The target is the bacterial large ribosomal subunit protein uL22, and the starting design is a nanobody of 125 residues.

Target sequence: MEGKAISRYVRSSPRRARLVADLVRGLPVEEAYAVLQYCRKRAATPVLKTLRSAVSNALSSAGTLQLRVEDLRIAELRIDEGPSLKRFRAMSMGRVGRVRRRTSHITVVVTSATGRV

Starting design: QVQLQESGGGLVQAGGSLRLSCAASGRTFSDNDMGWFRKAPGKEREFVAAISSSDGSTYYADSVKGRFAFSRDNAKNTVYLQMNSLKPEDTAVYYCVAGWVFPVGGRYYYLSLYWGQGTQVTVSS

Predicted starting complex, target first:
Amino acid sequence: MEGKAISRYVRSSPRRARLVADLVRGLPVEEAYAVLQYCRKRAATPVLKTLRSAVSNALSSAGTLQLRVEDLRIAELRIDEGPSLKRFRAMSMGRVGRVRRRTSHITVVVTSATGRV
Amino acid sequence: QVQLQESGGGLVQAGGSLRLSCAASGRTFSDNDMGWFRKAPGKEREFVAAISSSDGSTYYADSVKGRFAFSRDNAKNTVYLQMNSLKPEDTAVYYCVAGWVFPVGGRYYYLSLYWGQGTQVTVSS
């Protein structure tokens, strides 16, 4: 059984999001949840939300069969670059500067470790 | 990091009401569902109610539906369980929990729950 979720247009740069993703890639879901819960980085929240959605999708696909949440692990955790958002802000001496806001797409796939429940 | 502070338990006569409160840290409150479990002497822990962090949907055990109401106050990072029409069977230690609750089919699956210390509710006949 597997579950997949994608969070698009997350307001975190791919570099920052990948640092968080690297902490939990490949872990059992219960361990990943604990790591992300205590991670102080801003990207931890969108990764955690995406993980939750992937778990929910896996459970929904299995219905009431023997899939247990404690048997799930992160099979794939990928951060893709999203579009950059351009902002203008006032600068010293009346100038207008451009500021880029990078975005990311977060993909999480969870599976049971042996394909069993 | 995850801190849950419960209050509002006590002794009440059957048919009476109590309101339980649980305060959580802001990140705990935003990243997790909030819920209540209870443990009566000689019984296993029992799911009572949960409120989704994503859309505010509430879920109740069949034994408390229509009598209990779960609500949240985002400004105070606090959730409340209003317990009405209390019965002696509701006597238990009530635990506030934070974690993930997945309602699938007619069942609830739970992950990585963080538990408060518990508050005693006693309903006399």

Residues are numbered sequentially along each chain, not by an antibody scheme. The structures and binding effects described here may be plausible, but all are computed and none is measured.

The nanobody sits against a largely helical face of the target, mainly through CDR3. Its W100 lies against target Y33, L48, L51 and R52, while F102, V104, Y109 and L111 cover a stretch that includes target L59 and V69. In CDR1, R27 and N32 make hydrogen bonds, and D33 forms a salt bridge with target R52. Framework residue V2 rests on target Y38. Each mutant is made from the best design so far and compared with it, and every substitution is in the nanobody.

What happens when CDR3 receives W100→N/S112→M?

Prediction: The mutant is far less likely to bind, by the model, and no reliable pose emerges. Both original residues touch target Y33. A small, polar asparagine probably cannot replace the broad tryptophan ring, though the methionine may also contribute.

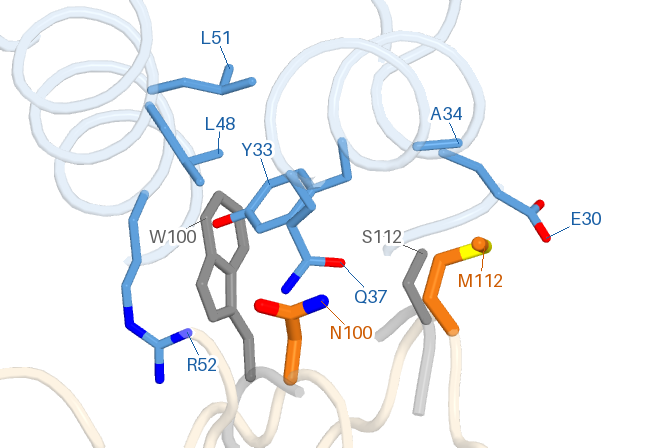
W100→N/S112→M near target Y33, L48 and R52, with old side chains in gray, new ones in orange and target residues in blue. The close-ups each come from a single predicted structure, whose polar contacts are dashed; the text follows the consensus of the predictions, so the two can differ.

How does D33→P/Y109→P fare?

Prediction: It is strongly disfavored by the calculation, which cannot place it with confidence. The substitutions remove the charge that pairs with target R52 and the ring that lies on target L59 and V69. Proline also restricts the backbone, so either loop could be distorted.

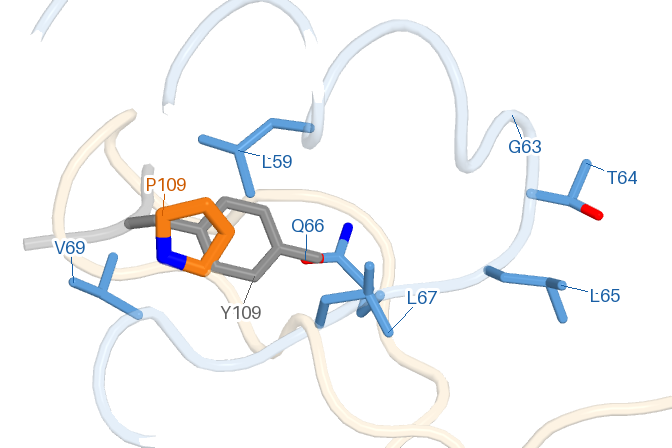
Y109→P beside target L59, L67 and V69.

What is the effect of W100→D/Y114→M?

Prediction: Predicted affinity is much lower, and the pose is uncertain. Both aromatic side chains touch target Y33 in the starting design. Aspartate might seem a partner for target R52, but it would bring a charge among leucines while covering little of them.

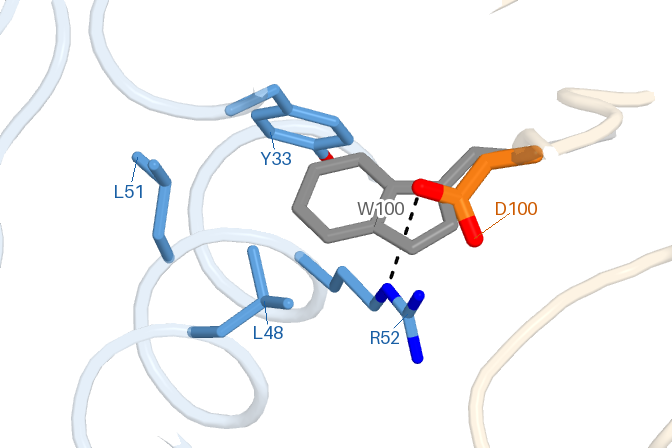
W100→D with target Y33, L48, L51 and R52.

What follows from W100→E/L111→A?

Prediction: This is a far poorer predicted binder, with no dependable placement. Glutamate reaches farther than aspartate but has no ring, and alanine is short for the contact L111 makes with target E30 and V69. Either loss of nonpolar surface could be responsible.

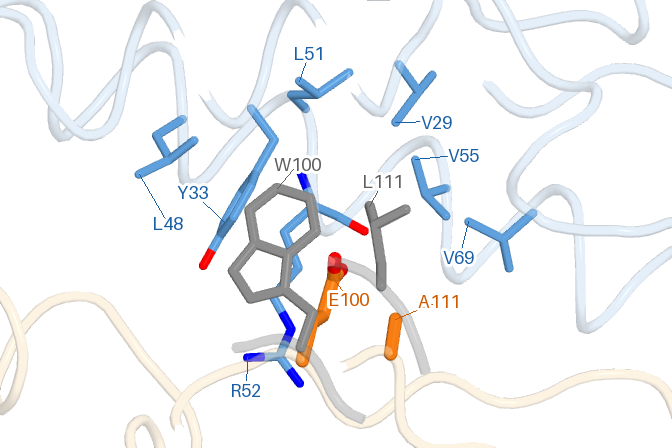
W100→E/L111→A laid onto the earlier pose, near target Y33, R52 and V69.

What about S53→E in CDR2 together with V101→D in CDR3?

Prediction: The modelled interface deteriorates sharply, leaving no trustworthy pose. S53 only grazes target R52, and V101 hydrogen-bonds to it through the backbone, which needs no acidic side chain. New acids near the nanobody's own D33 may repel one another or be costly to bury.

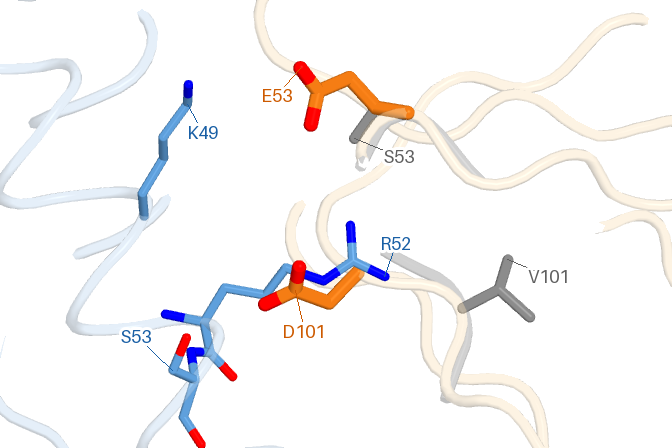
S53→E/V101→D laid onto the earlier pose, near target K49, R52 and S53.

How does the design respond to F102→I/Y109→Q?

Prediction: The modelled interface improves, and this mutant becomes the best design so far. Where F102 spans target R52, V55, S56 and L59, the smaller I102 settles on target L59 and V69. Q109 keeps contact with target L59, adds R68, and hydrogen-bonds to the backbone of target L67 and V69. An amide suits such backbone groups because it can both donate and accept hydrogen bonds.

Elsewhere, W100 trades target L48 for V55, and the D31 backbone bonds to target Q37. N32 loses its bond to target Y33, and D33 its salt bridge. Neither substitution can be credited alone.

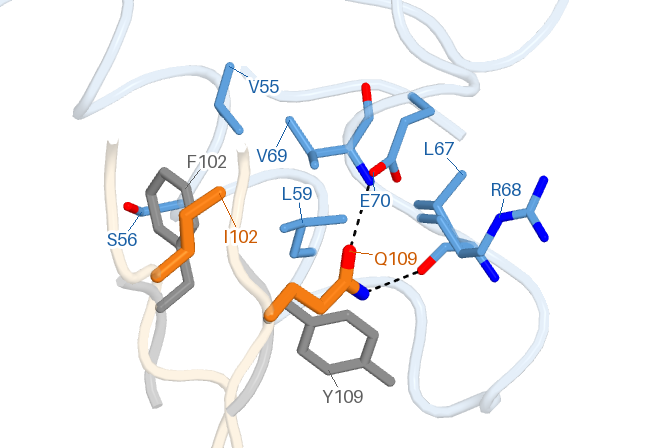
F102→I/Y109→Q with target L59, L67, R68 and V69.

What does L111→M do by itself?

Prediction: Predicted affinity is higher, so M111 is carried forward. Methionine touches target E30, Y33 and V69, just as leucine does, while neighboring L113 loses contact with target A34. The contacts do not explain the gain, although a flexible, unbranched chain may fit this spot more comfortably.

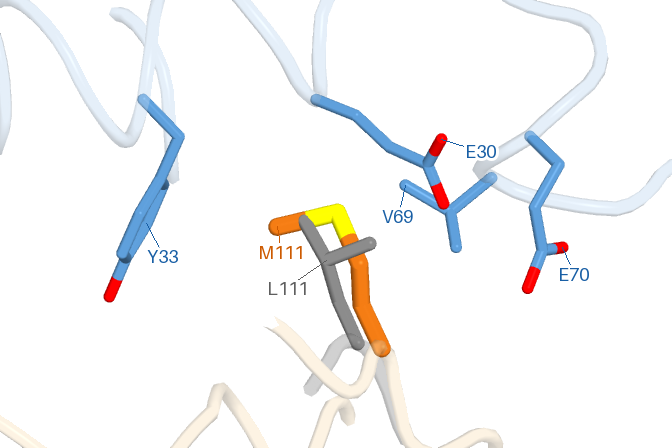
L111→M among target E30, Y33 and V69.

How does I102→F/V104→F compare?

Prediction: The calculation disfavors it. Yet F102 adds target R52, V55 and S56 to the contacts of isoleucine, and F104 extends beyond target L59 to S60 and G63. The D33 salt bridge also returns. However, W100 shifts from target V55 back to L48, D31 loses its backbone bond to target Q37, and the rings may be displacing a better arrangement.

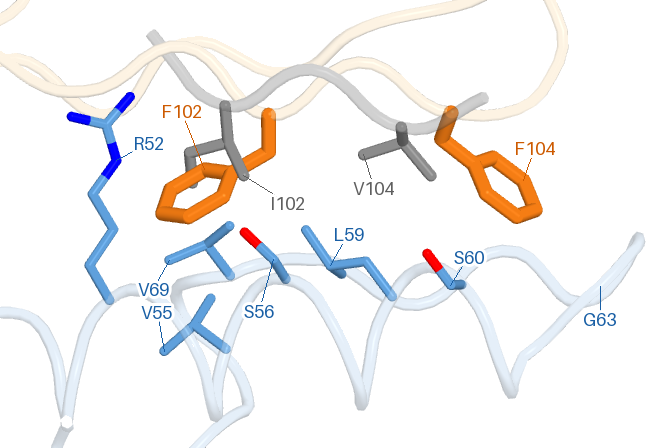
I102→F/V104→F with target R52, V55, L59 and S60.

What comes of D31→S/V104→L?

Prediction: The mutant is more likely to bind, by the model, and is now the best design so far. S31 keeps the backbone hydrogen bond to target Q37, and L104, like valine, lies against target L59. With the partners unchanged, the cause is unclear. Leucine may cover that nonpolar residue more fully, or shedding the CDR1 charge may help.

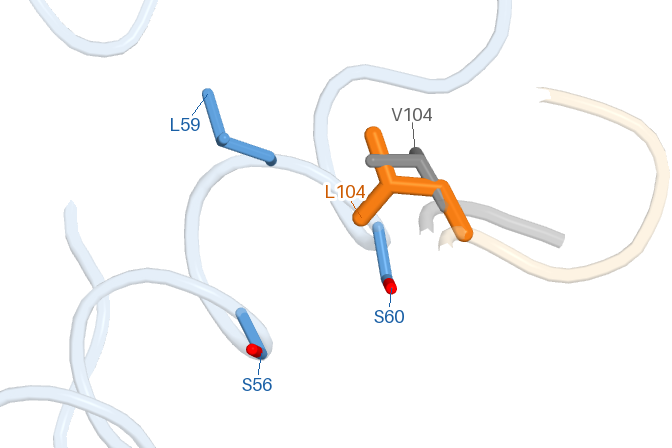
V104→L beside target S56, L59 and S60.

Where does W100→E/I102→L lead?

Prediction: Predicted affinity falls steeply, and the model finds no convincing pose. W100 now lies across target Y33, R52 and V55, and I102 across target L59 and V69. Leucine preserves nonpolar character, so exchanging the ring for an acid is the likelier cause.

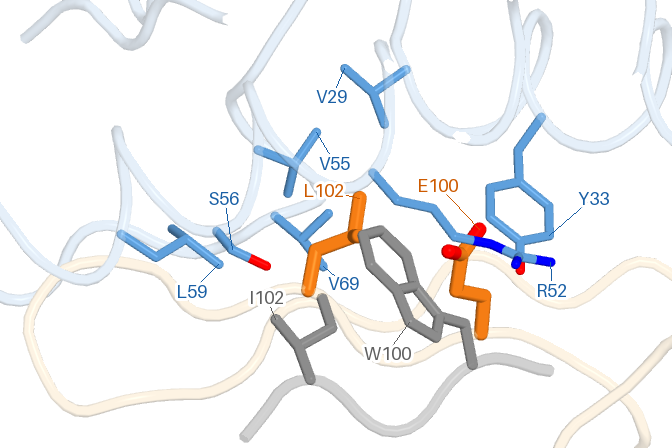
W100→E/I102→L laid onto the earlier pose, near target Y33, R52 and L59.

And W100→A alone?

Prediction: The result is a much poorer predicted binder. Alanine still touches target Y33 but no longer reaches R52 or V55. This mutant isolates position 100: losing the ring is costly even when no charge or polar group is introduced. Tryptophan probably serves to span these neighboring target helices.

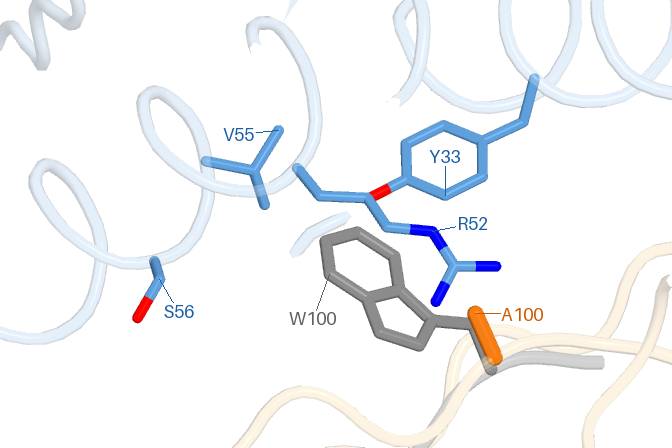
W100→A with target Y33, R52 and V55.

How does L104→F/Y114→E turn out?

Prediction: The modelled interface deteriorates greatly. F104 touches target S60 as well as L59, but E114 has no lasting contact, whereas Y114 rests on target Y38. N32 also loses its bond to target Q37, and W100 moves from target V55 to L48. New contacts from I102 to target V55 and from the P103 backbone to target S56 apparently do not compensate.

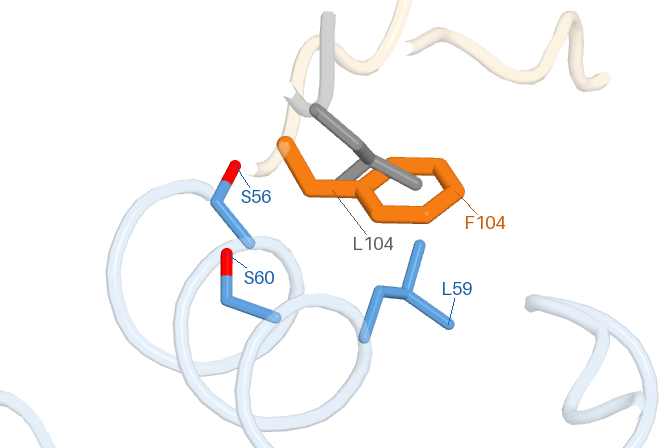
L104→F beside target S56, L59 and S60.

What happens with I102→F/L104→F?

Prediction: By the model, this mutant is far less likely to bind. F102 adds target R52 and V55, F104 adds target S60, and the D33 salt bridge forms again. Meanwhile S31 loses its bond to target Q37, W100 leaves target V55, and Q109 leaves target R68. As with the earlier phenylalanine pair, extra bulk seems to unsettle the surrounding contacts.

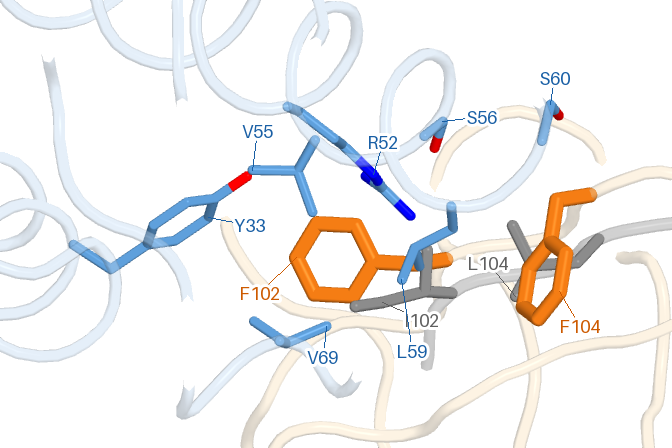
I102→F/L104→F with target R52, V55, L59 and S60.

What is the result of R107→K/S112→G in CDR3?

Prediction: It is heavily disfavored by the calculation. R107 hydrogen-bonds to the backbone of target L59 and G63, where a helix gives way to a loop, but K107 makes no stable contact. Lysine keeps the charge without arginine's flat array of hydrogen-bond donors, which may be what this spot needs.

Position 112 is peripheral with either residue, though glycine could loosen the loop, and both M111 and L113 lose target Y33. D33 and S53 of the nanobody gain bonds to target R52, evidently without making up the difference.

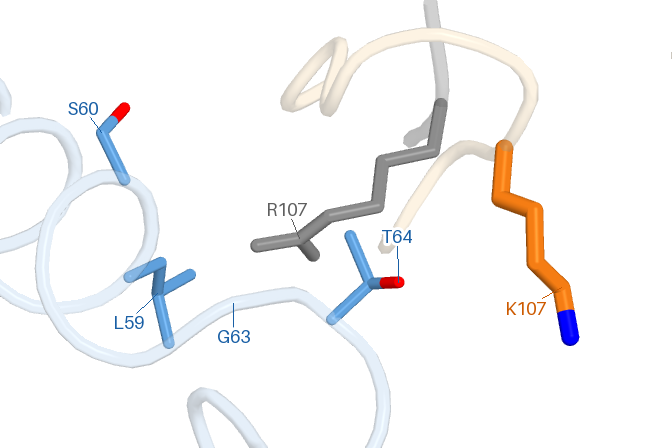
R107→K near target L59, S60 and G63.

How does N32→I/L104→R fare?

Prediction: Predicted affinity is far lower, with no well-defined pose. Isoleucine cannot make the side-chain hydrogen bond that asparagine can offer target Q37, and arginine brings a charge to the nonpolar contact with target L59. Either mismatch could explain the result.

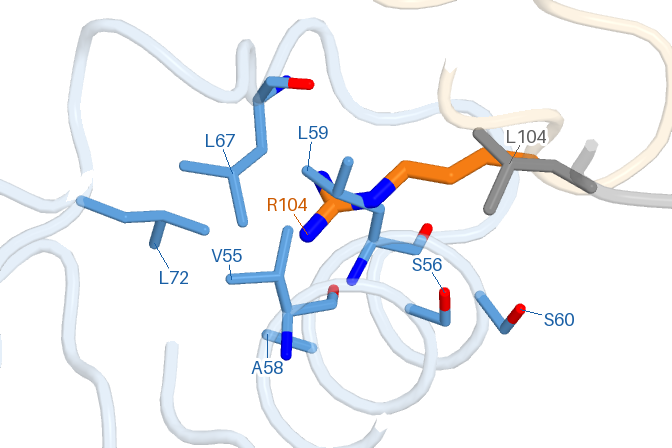
L104→R laid onto the earlier pose, near target V55, S56 and L59.

What does S112→P/L113→I do?

Prediction: The modelled interface is about as good as before, and the substitutions are not carried forward. P112, like serine, only brushes target E30. I113 keeps leucine's contacts with target E30 and Y33 and adds A34, while M111 gains target V29. This part of the loop appears to tolerate both a stiffer backbone and a differently branched side chain.

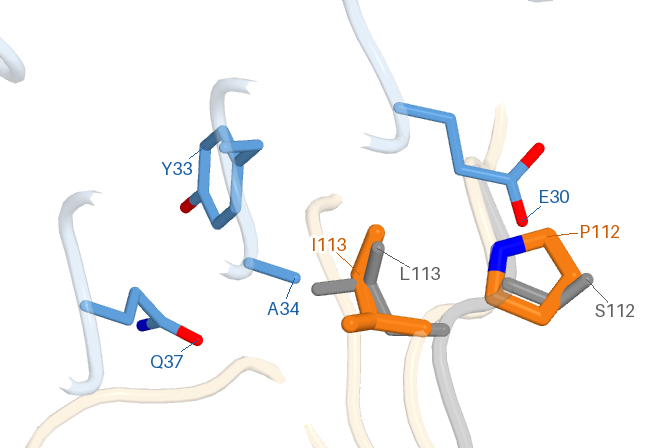
S112→P/L113→I with target E30, Y33 and A34.

What about L104→F/R107→I?

Prediction: This mutant is much less likely to bind, by the model, and its position on the target is unresolved. An isoleucine side chain cannot supply arginine's hydrogen bonds to the backbone of target L59 and G63. Phenylalanine also enlarges the residue lying on target L59, so the loss cannot be assigned to one substitution.

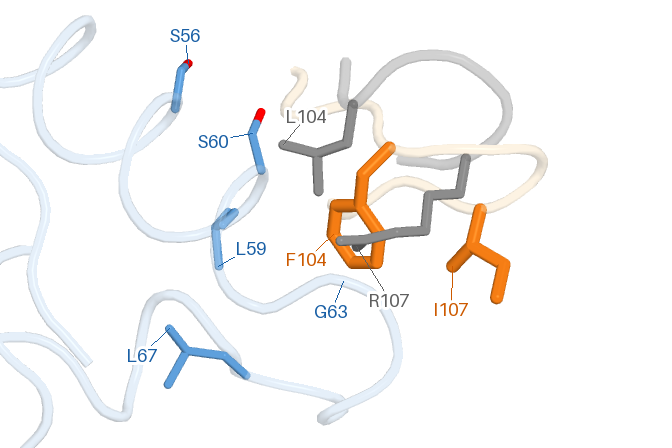
L104→F/R107→I near target L59, S60 and G63.

How does I102→M/R107→V compare?

Prediction: It is a far poorer predicted binder, and no credible pose is found. Methionine stays nonpolar but changes the shape offered to target L59 and V69. Valine has no side-chain donors for the backbone of target L59 and G63, a loss consistent with the other replacements of R107.

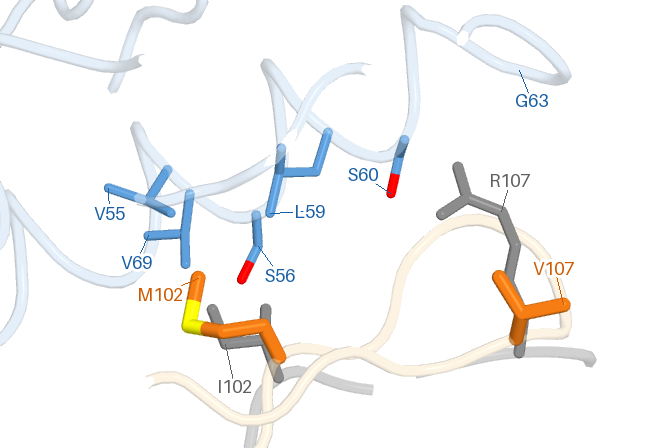
I102→M/R107→V laid onto the earlier pose, near target L59, G63 and V69.

The best design overall carries D31→S/F102→I/V104→L/Y109→Q/L111→M. Its predicted affinity is far higher than that of the starting design, and its interface is modelled with confidence.

Final design: QVQLQESGGGLVQAGGSLRLSCAASGRTFSSNDMGWFRKAPGKEREFVAAISSSDGSTYYADSVKGRFAFSRDNAKNTVYLQMNSLKPEDTAVYYCVAGWVIPLGGRYQYMSLYWGQGTQVTVSS

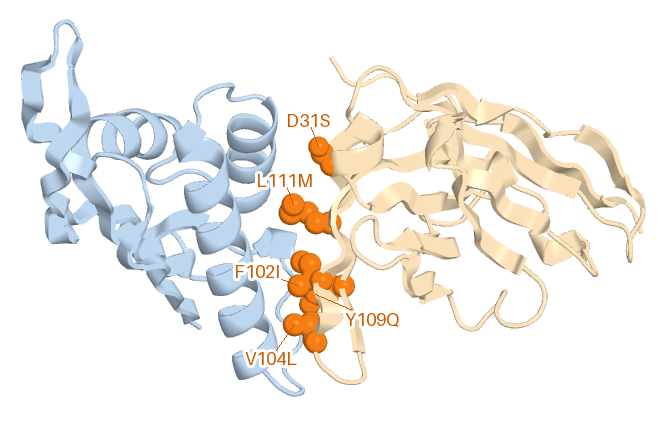
The whole final complex, with the target in pale blue, the nanobody in pale orange and the side chains that differ from the start as orange spheres.

Against this target, the predictions favor a CDR3 with a large aromatic residue at the center, moderate nonpolar residues beside it and hydrogen bonds at the edge. W100, across target Y33, R52 and V55, has the clearest support, since every mutant replacing it fares far worse. Around target L59 and V69, the favored design uses aliphatic I102 and L104. Methionine is preferred to leucine at 111, against target E30, Y33 and V69.

At the target loop, the predictions favor R107 and Q109, whose side chains can bond to backbone groups, though neither is tested alone. S31 and N32 hold target Q37, V2 and Y114 rest on target Y38, and L113 lies against target E30 and Y33. Positions 112 and 113 allow some variation.

The calculations argue against small or acidic residues at 100 and, from paired substitutions, against phenylalanine or arginine at 104 and the replacement of R107. They give no encouragement to adding acids near target R52, and the D33 salt bridge to it appears dispensable. Several mutants gain contacts yet are poorer predicted binders, so what the predictions favor is side chains that fit together across the whole site.